Client: The target is inorganic pyrophosphatase 1 from Pseudomonas syringae pv. tomato: MSYSKIPAGKDLPNDIYVAIEIPANHAPIKYEIDKDTDCLFVDRFMATPMFYPANYGFIPNTLADDGDPLDVLVVTPYPVTPGSVIRARPVGILHMTDDGGGDAKVIAVPHDKLSQLYVDVKEYTDLPALLLEQIKHFFENYKDLEKGKWVKIEGWGNADAARAEIMKSVEAFKG

The starting binder is: YLERVARILRAAQRAIGDPDPRVRRAAIRTLHPVVYRARRLAKENEDDPPLYRALRAPTREAVKIIQELVAAQ

In silico complex, binder last:
């Protein structure tokens, strides 16, 4: 399987593909897809005993501000197997700053063809408030026991901001 | 290494104002490998925060220049 052959989406920016690295509710193991081999590597065991609040992955063929592909959290009714590619729709974005500089995580739901449970979710604010708090709490704290690492949450952006970040990252990759 | 990257970034930054789209695209193409290598070097040193930040900075600058070159298209 080559992730470079997977388009960033079927109809950008509203209809994206996300390669999942870490399943929702997963034990604190940081899996990463290695770009040179397309293998799923164990990058590290996280020092904090915190579960990922949603499926975590990236949009193939994108270049975010930090030089990595654009990161996405996909909210689903069940954990998604690592290495899967899920068709999704963006609904928001979480901005943060960490020890390596500015960062962003797009928040998405499955495309309506995959699940009818999210058809009424147009904006991240349509998701349960406790889930949004869990996502924010996770990123605020998940590096707390790692030397020299920190995260500051800058705030939420709406679906339009998420779509703009997706397109910016697609265009930066294409060059 | 870092001095060579700084020269590449300065040259690419000058291309932002070039009226020839072929010059701007060539500049983008020289920056993609720089981003890839700088990102990898920073990851190899993420347990040394001052060095990590120093190695990370060229990556962010290169992406910023790419975004400006794309906007000029």
């Amino acid at each position: 399987m080559s992730y470079s052959k997977i388009p960033a989406g079927k109809d950008l920016p509203n209809d994206i593909y996300v390669a999942i690295e870490i399943p929702a509710n997963h034990a604190p193991i940081k899996y990463e897809i290695d770009k040179d081999t397309d293998c799923l590597f164990v990058d590290r065991f996280m020092a904090t005993p915190m579960f990922y609040p949603a499926n975590y992955g990236f949009i193939p063929n994108t270049l975010a501000d930090d030089g990595d592909p654009l990161d996405v959290l996909v909210v689903t009714p069940y954990p998604v197997t690592p290495g899967s590619v899920i068709r999704a729709r963006p609904v928001g974005i979480l901005h943060m700053t960490d020890d390596g500089g500015g960062d962003a995580k797009v928040i998405a739901v499955p495309h309506d063809k995959l699940s009818q449970l999210y058809v009424d979710v147009k904006e991240y604010t349509d998701l349960p408030a406790l889930l949004l708090e869990q996502i924010k709490h996770f990123f605020e704290n998940y590096k707390d026991l790692e030397k020299g690492k920190w995260v500051k949450i800058e705030g939420w952006g709406n679906a339009d901001a998420a779509r703009a970040e997706i397109m910016k990252s697609v265009e930066a990759f294409k060059g | 290494y870092l001095e060579r990257v700084a020269r590449i970034l300065r040259a690419a930054q000058r291309a932002i104002g070039d009226p020839d789209p072929r010059v701007r695209r060539a500049a983008i193409r020289t920056l993609h490998p720089v981003v890839y290598r700088a990102r990898r070097l920073a990851k190899e040193n993420e347990d040394d925060p001052p060095l990590y930040r120093a190695l990370r900075a060229p990556t962010r600058e290169a992406v910023k220049i790419i975004q400006e070159l794309v906007a000029a298209q």

Consultant: All structures and outcomes here are computed predictions, not measurements.

Client: The first step is R4Q/E44R. Neither binder residue has a steady target contact. What happens?

Consultant: This is a better predicted binder and becomes the working design. The replacements make no steady contact either, so the interface doesn't explain the gain.

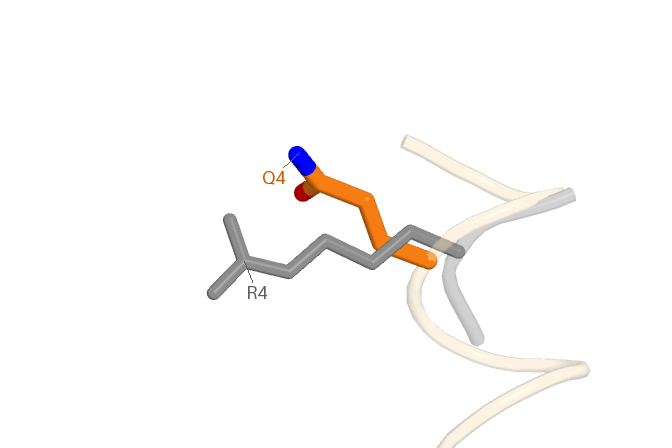
R4Q, with the old side chain gray and the new orange; target residues, otherwise blue, are too distant to appear. Throughout, dashed lines are the polar contacts of just the one model drawn; the text counts only contacts that most of the models share.

Client: And R60S/V70R? Binder Arg60 lies against target Asp66, Gly101 and Gly102 and hydrogen-bonds to the Gly100 and Gly102 backbones. Binder Val70 touches target Glu171.

Consultant: It scores far below the working design, with no reliable placement. Serine is probably too short to reach that glycine-rich loop, though either substitution could be responsible.

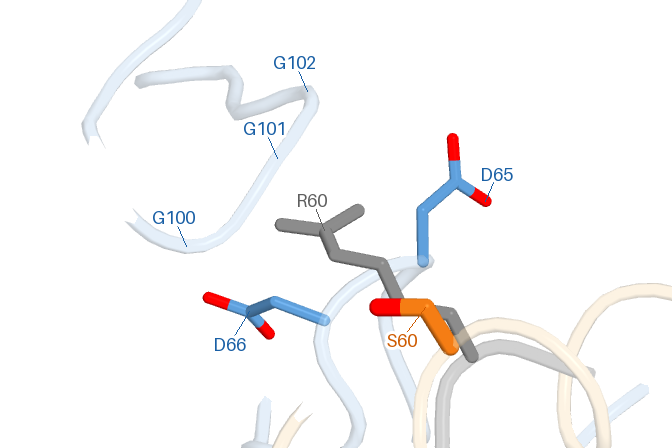
R60S beside target Asp66 and Gly100 to Gly102.

Client: What about H32K/Q67R? Binder His32 hydrogen-bonds to the target backbone at Ala172 and Phe173; binder Gln67 bonds to target Asp65 and touches Lys168.

Consultant: The pair is expected to hurt. Arg67 adds salt bridges to target Asp65 and Glu165 and bonds to Leu63 and Ser169, but Lys32 keeps only the Phe173 bond. Histidine's fit may matter more than extra charge pairs.

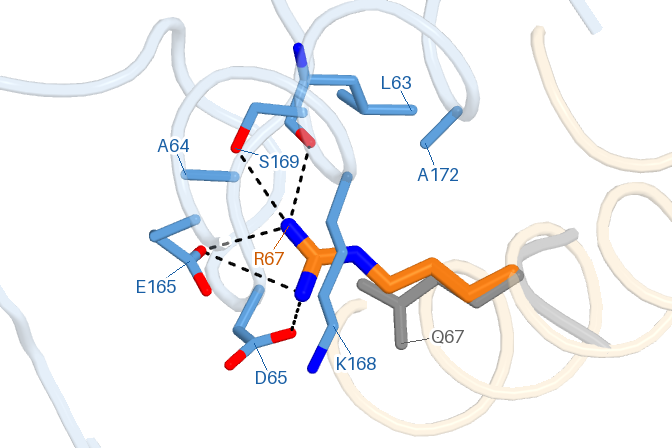
Q67R among target Leu63, Asp65, Glu165, Lys168 and Ser169.

Client: V35G/Y36N? Binder Val35 rests on target Gly67, and binder Tyr36 hydrogen-bonds to target Asp36.

Consultant: That is a poorer predicted binder. Both contacts disappear, and binder Arg39 loses Gly67 too. The smaller residues presumably cannot span the gap.

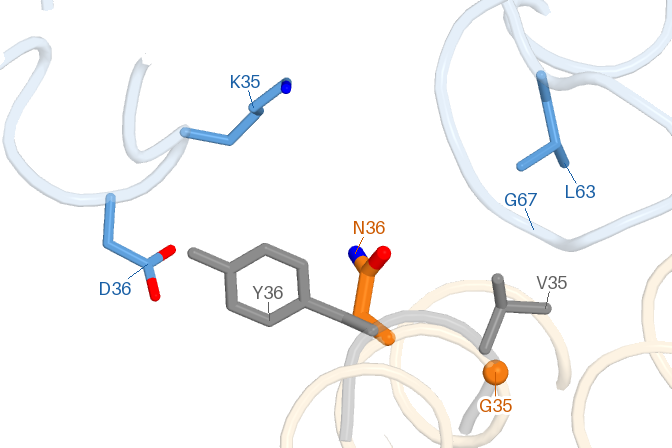
V35G/Y36N near target Asp36 and Gly67.

Client: How does V35H/T59R fare? It changes Val35 again, plus binder Thr59, which grazes target Asp66 and Gly67.

Consultant: It scores far below the working design. His35 meets target Leu63 and Arg59 pairs with Asp68, but binder Arg39 no longer nestles against Gly67 and Asp68. The larger side chains may crowd it out.

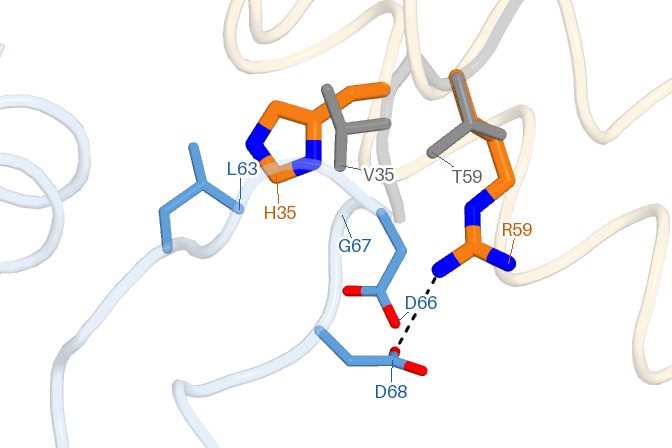
V35H/T59R with target Leu63 and Asp66 to Asp68.

Client: And H32V/T59Y, replacing the binder's backbone-bonding histidine and that lightly touching threonine?

Consultant: This is expected to hurt badly, and no dependable complex emerges. Valine's side chain cannot hydrogen-bond, and tyrosine may be too bulky here.

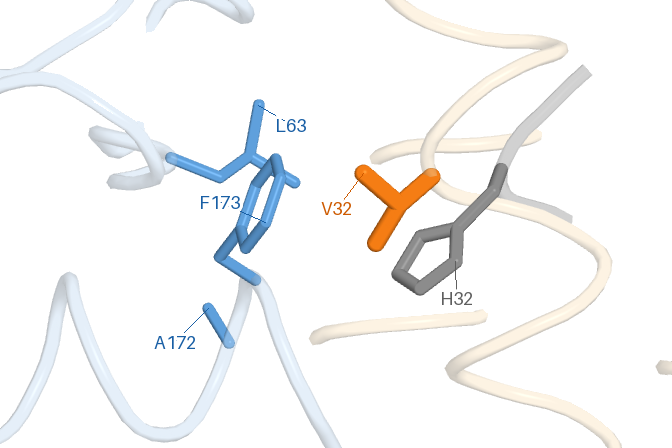
H32V near target Leu63, Ala172 and Phe173.

Client: What of H32V/R56Q? Binder Arg56 leans on target Asp66 and forms a salt bridge with it.

Consultant: It is a much poorer predicted binder, again with uncertain placement. The shared H32V is suspect, although neither step isolates it.

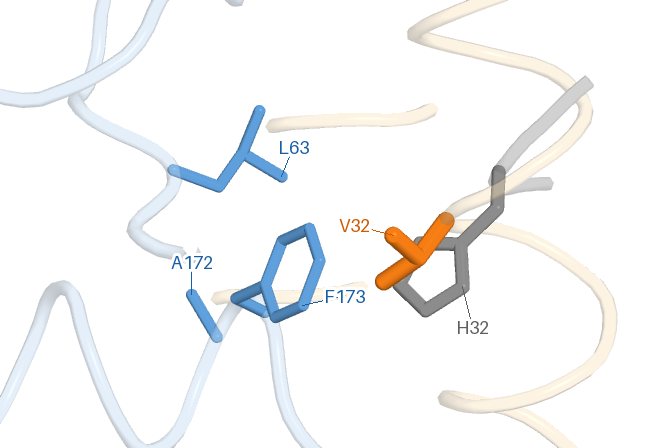
H32V facing target Ala172 and Phe173, with Leu63 nearby.

Client: R39H/K43N? Binder Arg39 bonds to the backbone of target Gly67 and pairs with Asp68; binder Lys43 pairs with target Glu32.

Consultant: This scores far below the working design and leaves no trustworthy contacts to read. Losing long, positive side chains opposite acidic residues is a plausible cause.

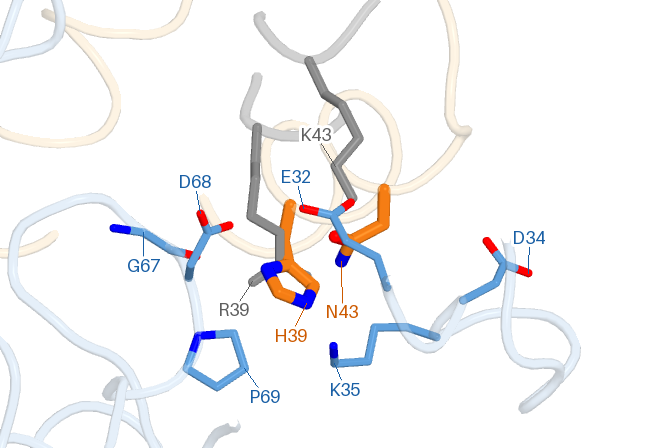
R39H/K43N beside target Glu32, Gly67 and Asp68.

Client: Then K43R/P49H? Besides that lysine, it replaces binder Pro49, which sits against target Gly148.

Consultant: The result is a much poorer predicted binder with no convincing docking. Charge is preserved, so arginine's shape or the change at 49 may be responsible.

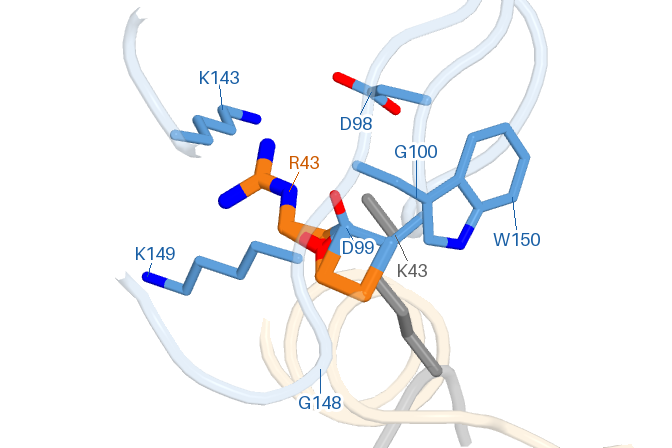
K43R, with the old binder overlaid on the new pose, near target Asp99, Gly148 and Lys149.

Client: E46Q/P49Y? Pro49 changes along with binder Glu46, a loop residue near the similarly charged target Asp43.

Consultant: It scores about level, so the working design stays. Gln46 hydrogen-bonds to target Lys149 and Tyr49 to the Asp99 backbone, while binder Arg39 gives up some contact with Gly67 and Asp68. Gains and losses may cancel.

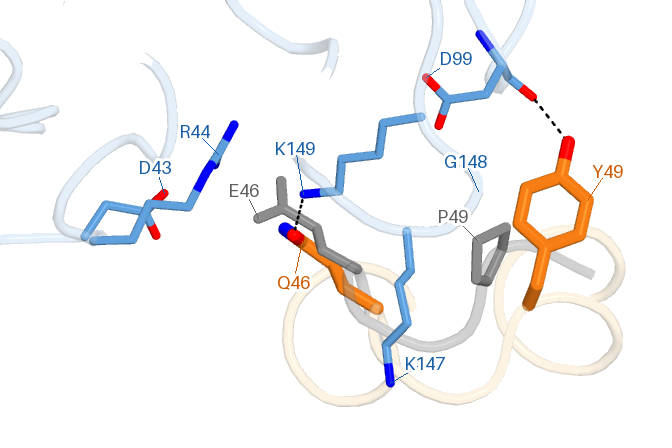
E46Q/P49Y among target Asp43, Asp99, Gly148 and Lys149.

Client: And R29E/P49Y? Binder Arg29, unlike Pro49, has no steady partner.

Consultant: The prediction is essentially unchanged, and neither substitution is kept. Glu29 stays unengaged and Tyr49 bonds to target Asp99, perhaps offsetting the loss of binder Val35's contact and Arg56's salt bridge.

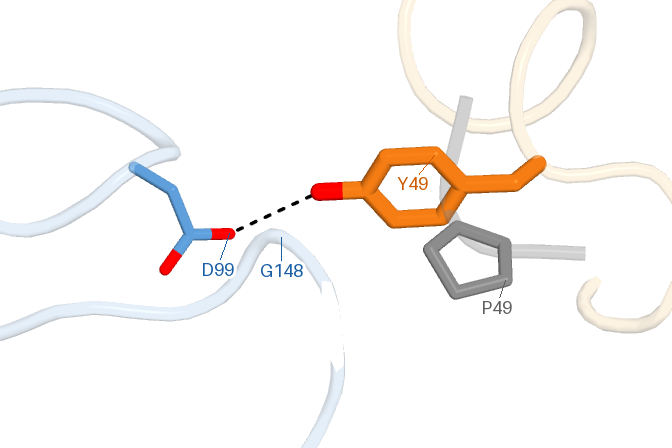
P49Y, with the old binder overlaid on the new pose, beside target Asp99 and Gly148.

Client: What about V35L/Y36K, where the binder meets target Gly67 and Asp36?

Consultant: It is expected to hurt greatly. Leu35 only brushes target Leu63, Lys36 finds no steady partner, and binder His32 and Arg39 both lose contacts. This patch seems sensitive to side-chain shape.

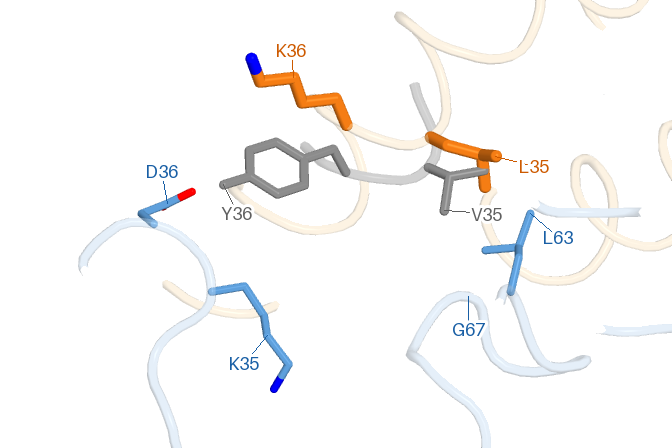
V35L/Y36K near target Asp36, Leu63 and Gly67.

Client: A11P/R56M? Binder Ala11, in the first helix, has no steady contact; Arg56, in the third, pairs with target Asp66.

Consultant: This is a far better predicted binder and becomes the working design. Met56 still lies against Asp66, and binder Arg39 shifts its backbone bond from target Gly67 to Asp66. Packing may suffice at 56, but Pro11, though unengaged, could reshape its helix, so neither gets sole credit.

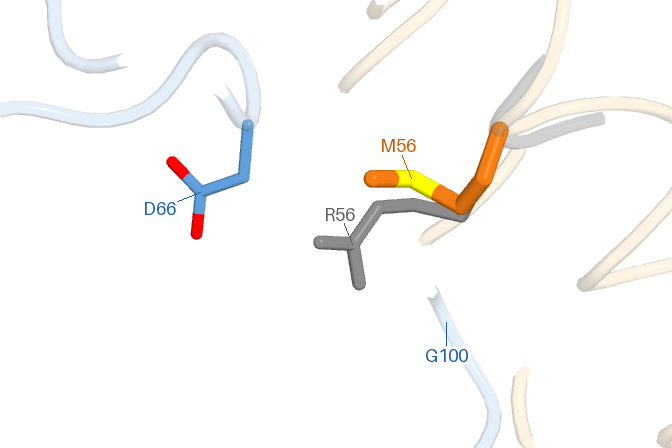
R56M beside target Asp66 and Gly100.

Client: R25Q/P49S? Binder Arg25 has no lasting contact, and Pro49 still touches target Gly148.

Consultant: It scores far below the new working design, without a reliable binding position. Proline's rigidity may matter, with tyrosine compensating earlier through its own contacts, but R25Q could also contribute.

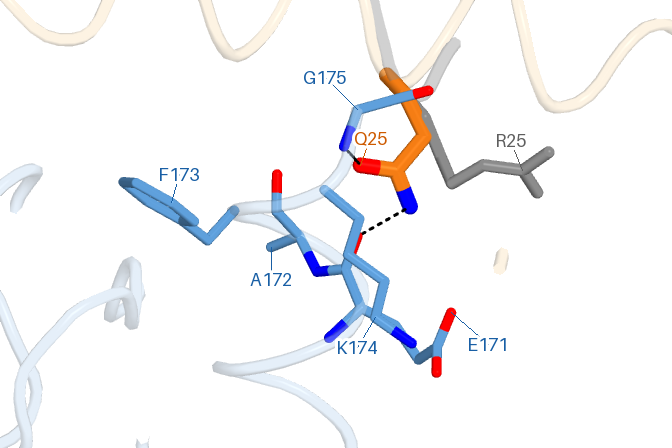
R25Q, with the old binder overlaid on the new pose, near target Glu171 to Gly175.

Client: R29Y/Q67T? Binder Arg29 now grazes target Lys174 and Gly175, while Gln67 bonds to target Asp65.

Consultant: That is a much poorer predicted binder. Tyr29 grazes the same residues; Thr67 still touches target Lys168 but loses Asp65, probably for lack of reach. Binder Lys43 also loses its bridge to target Asp43.

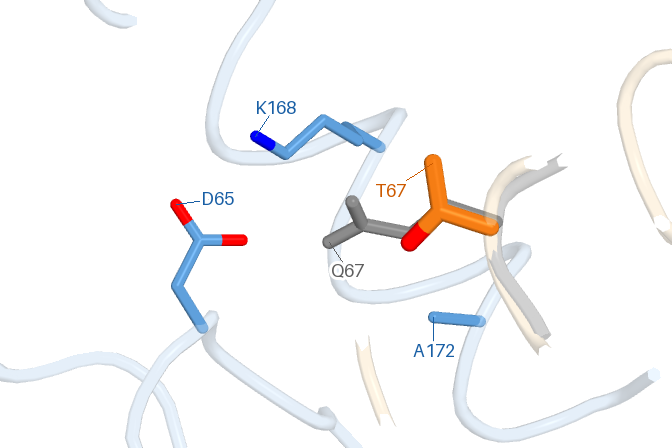
Q67T with target Asp65, Lys168 and Ala172.

Client: Q13R/P49H? Binder Gln13 has no steady partner, while Pro49 has target Gly148.

Consultant: The pair is expected to hurt severely, leaving the placement uncertain. Both steps containing His49 go this way, which implicates it without proof.

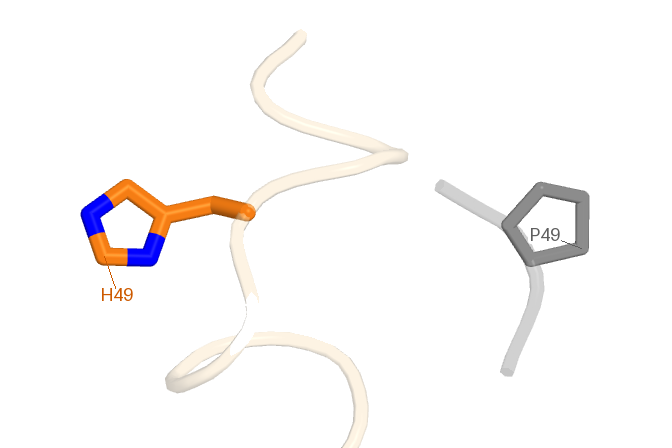
P49H, with the old binder overlaid on the new pose and no target residue close enough to draw.

Client: A38L/A54E? Neither binder alanine steadily touches the target.

Consultant: It scores above the working design and is carried forward. Leu38 and Glu54 are equally unengaged, so contacts offer no explanation.

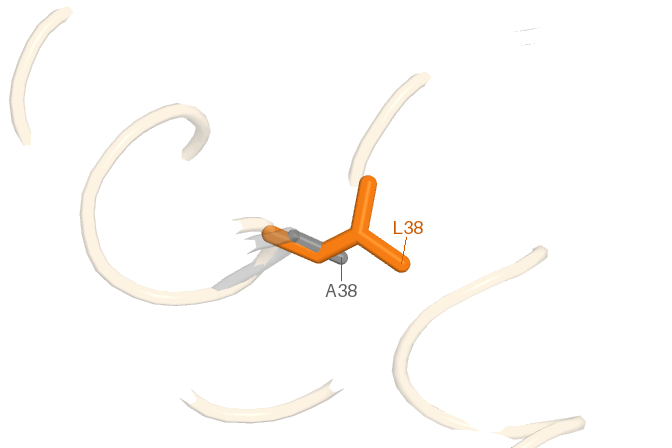
A38L, with no target residue close enough to draw.

Client: Which design is best overall?

Consultant: The one combining R4Q/E44R, A11P/R56M and A38L/A54E, a far better predicted binder than the start: YLEQVARILRPAQRAIGDPDPRVRRAAIRTLHPVVYRLRRLAKRNEDDPPLYRELMAPTREAVKIIQELVAAQ

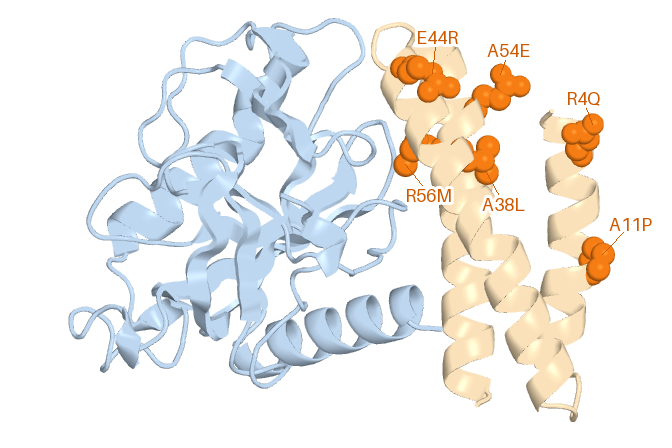
The final complex, with the target pale blue, the binder pale orange and changed side chains as orange spheres.

Client: So what does this target want?

Consultant: The predictions favor long, positive side chains on the binder's second helix: Arg39 facing target Asp68, Arg40 facing Asp36, and Lys43 facing Glu32 and Asp43. Alongside them, the binder keeps His32 for backbone hydrogen bonds, compact Val35 for packing, and Tyr36 to reach target Asp36.

On the third helix, they favor Arg60 against the target's glycine-rich loop and Gln67 bonding to target Asp65, while uncharged Met56 serves against Asp66. Binder position 49 accepts proline or tyrosine.

Because substitutions come in pairs, individual blame is tentative. Still, the predictions argue against replacing binder His32 or Val35, shortening 39, 60 or 67, enlarging 59, or placing histidine or serine at 49. They favor preserving the fit against the target's backbone over trading it for extra salt bridges.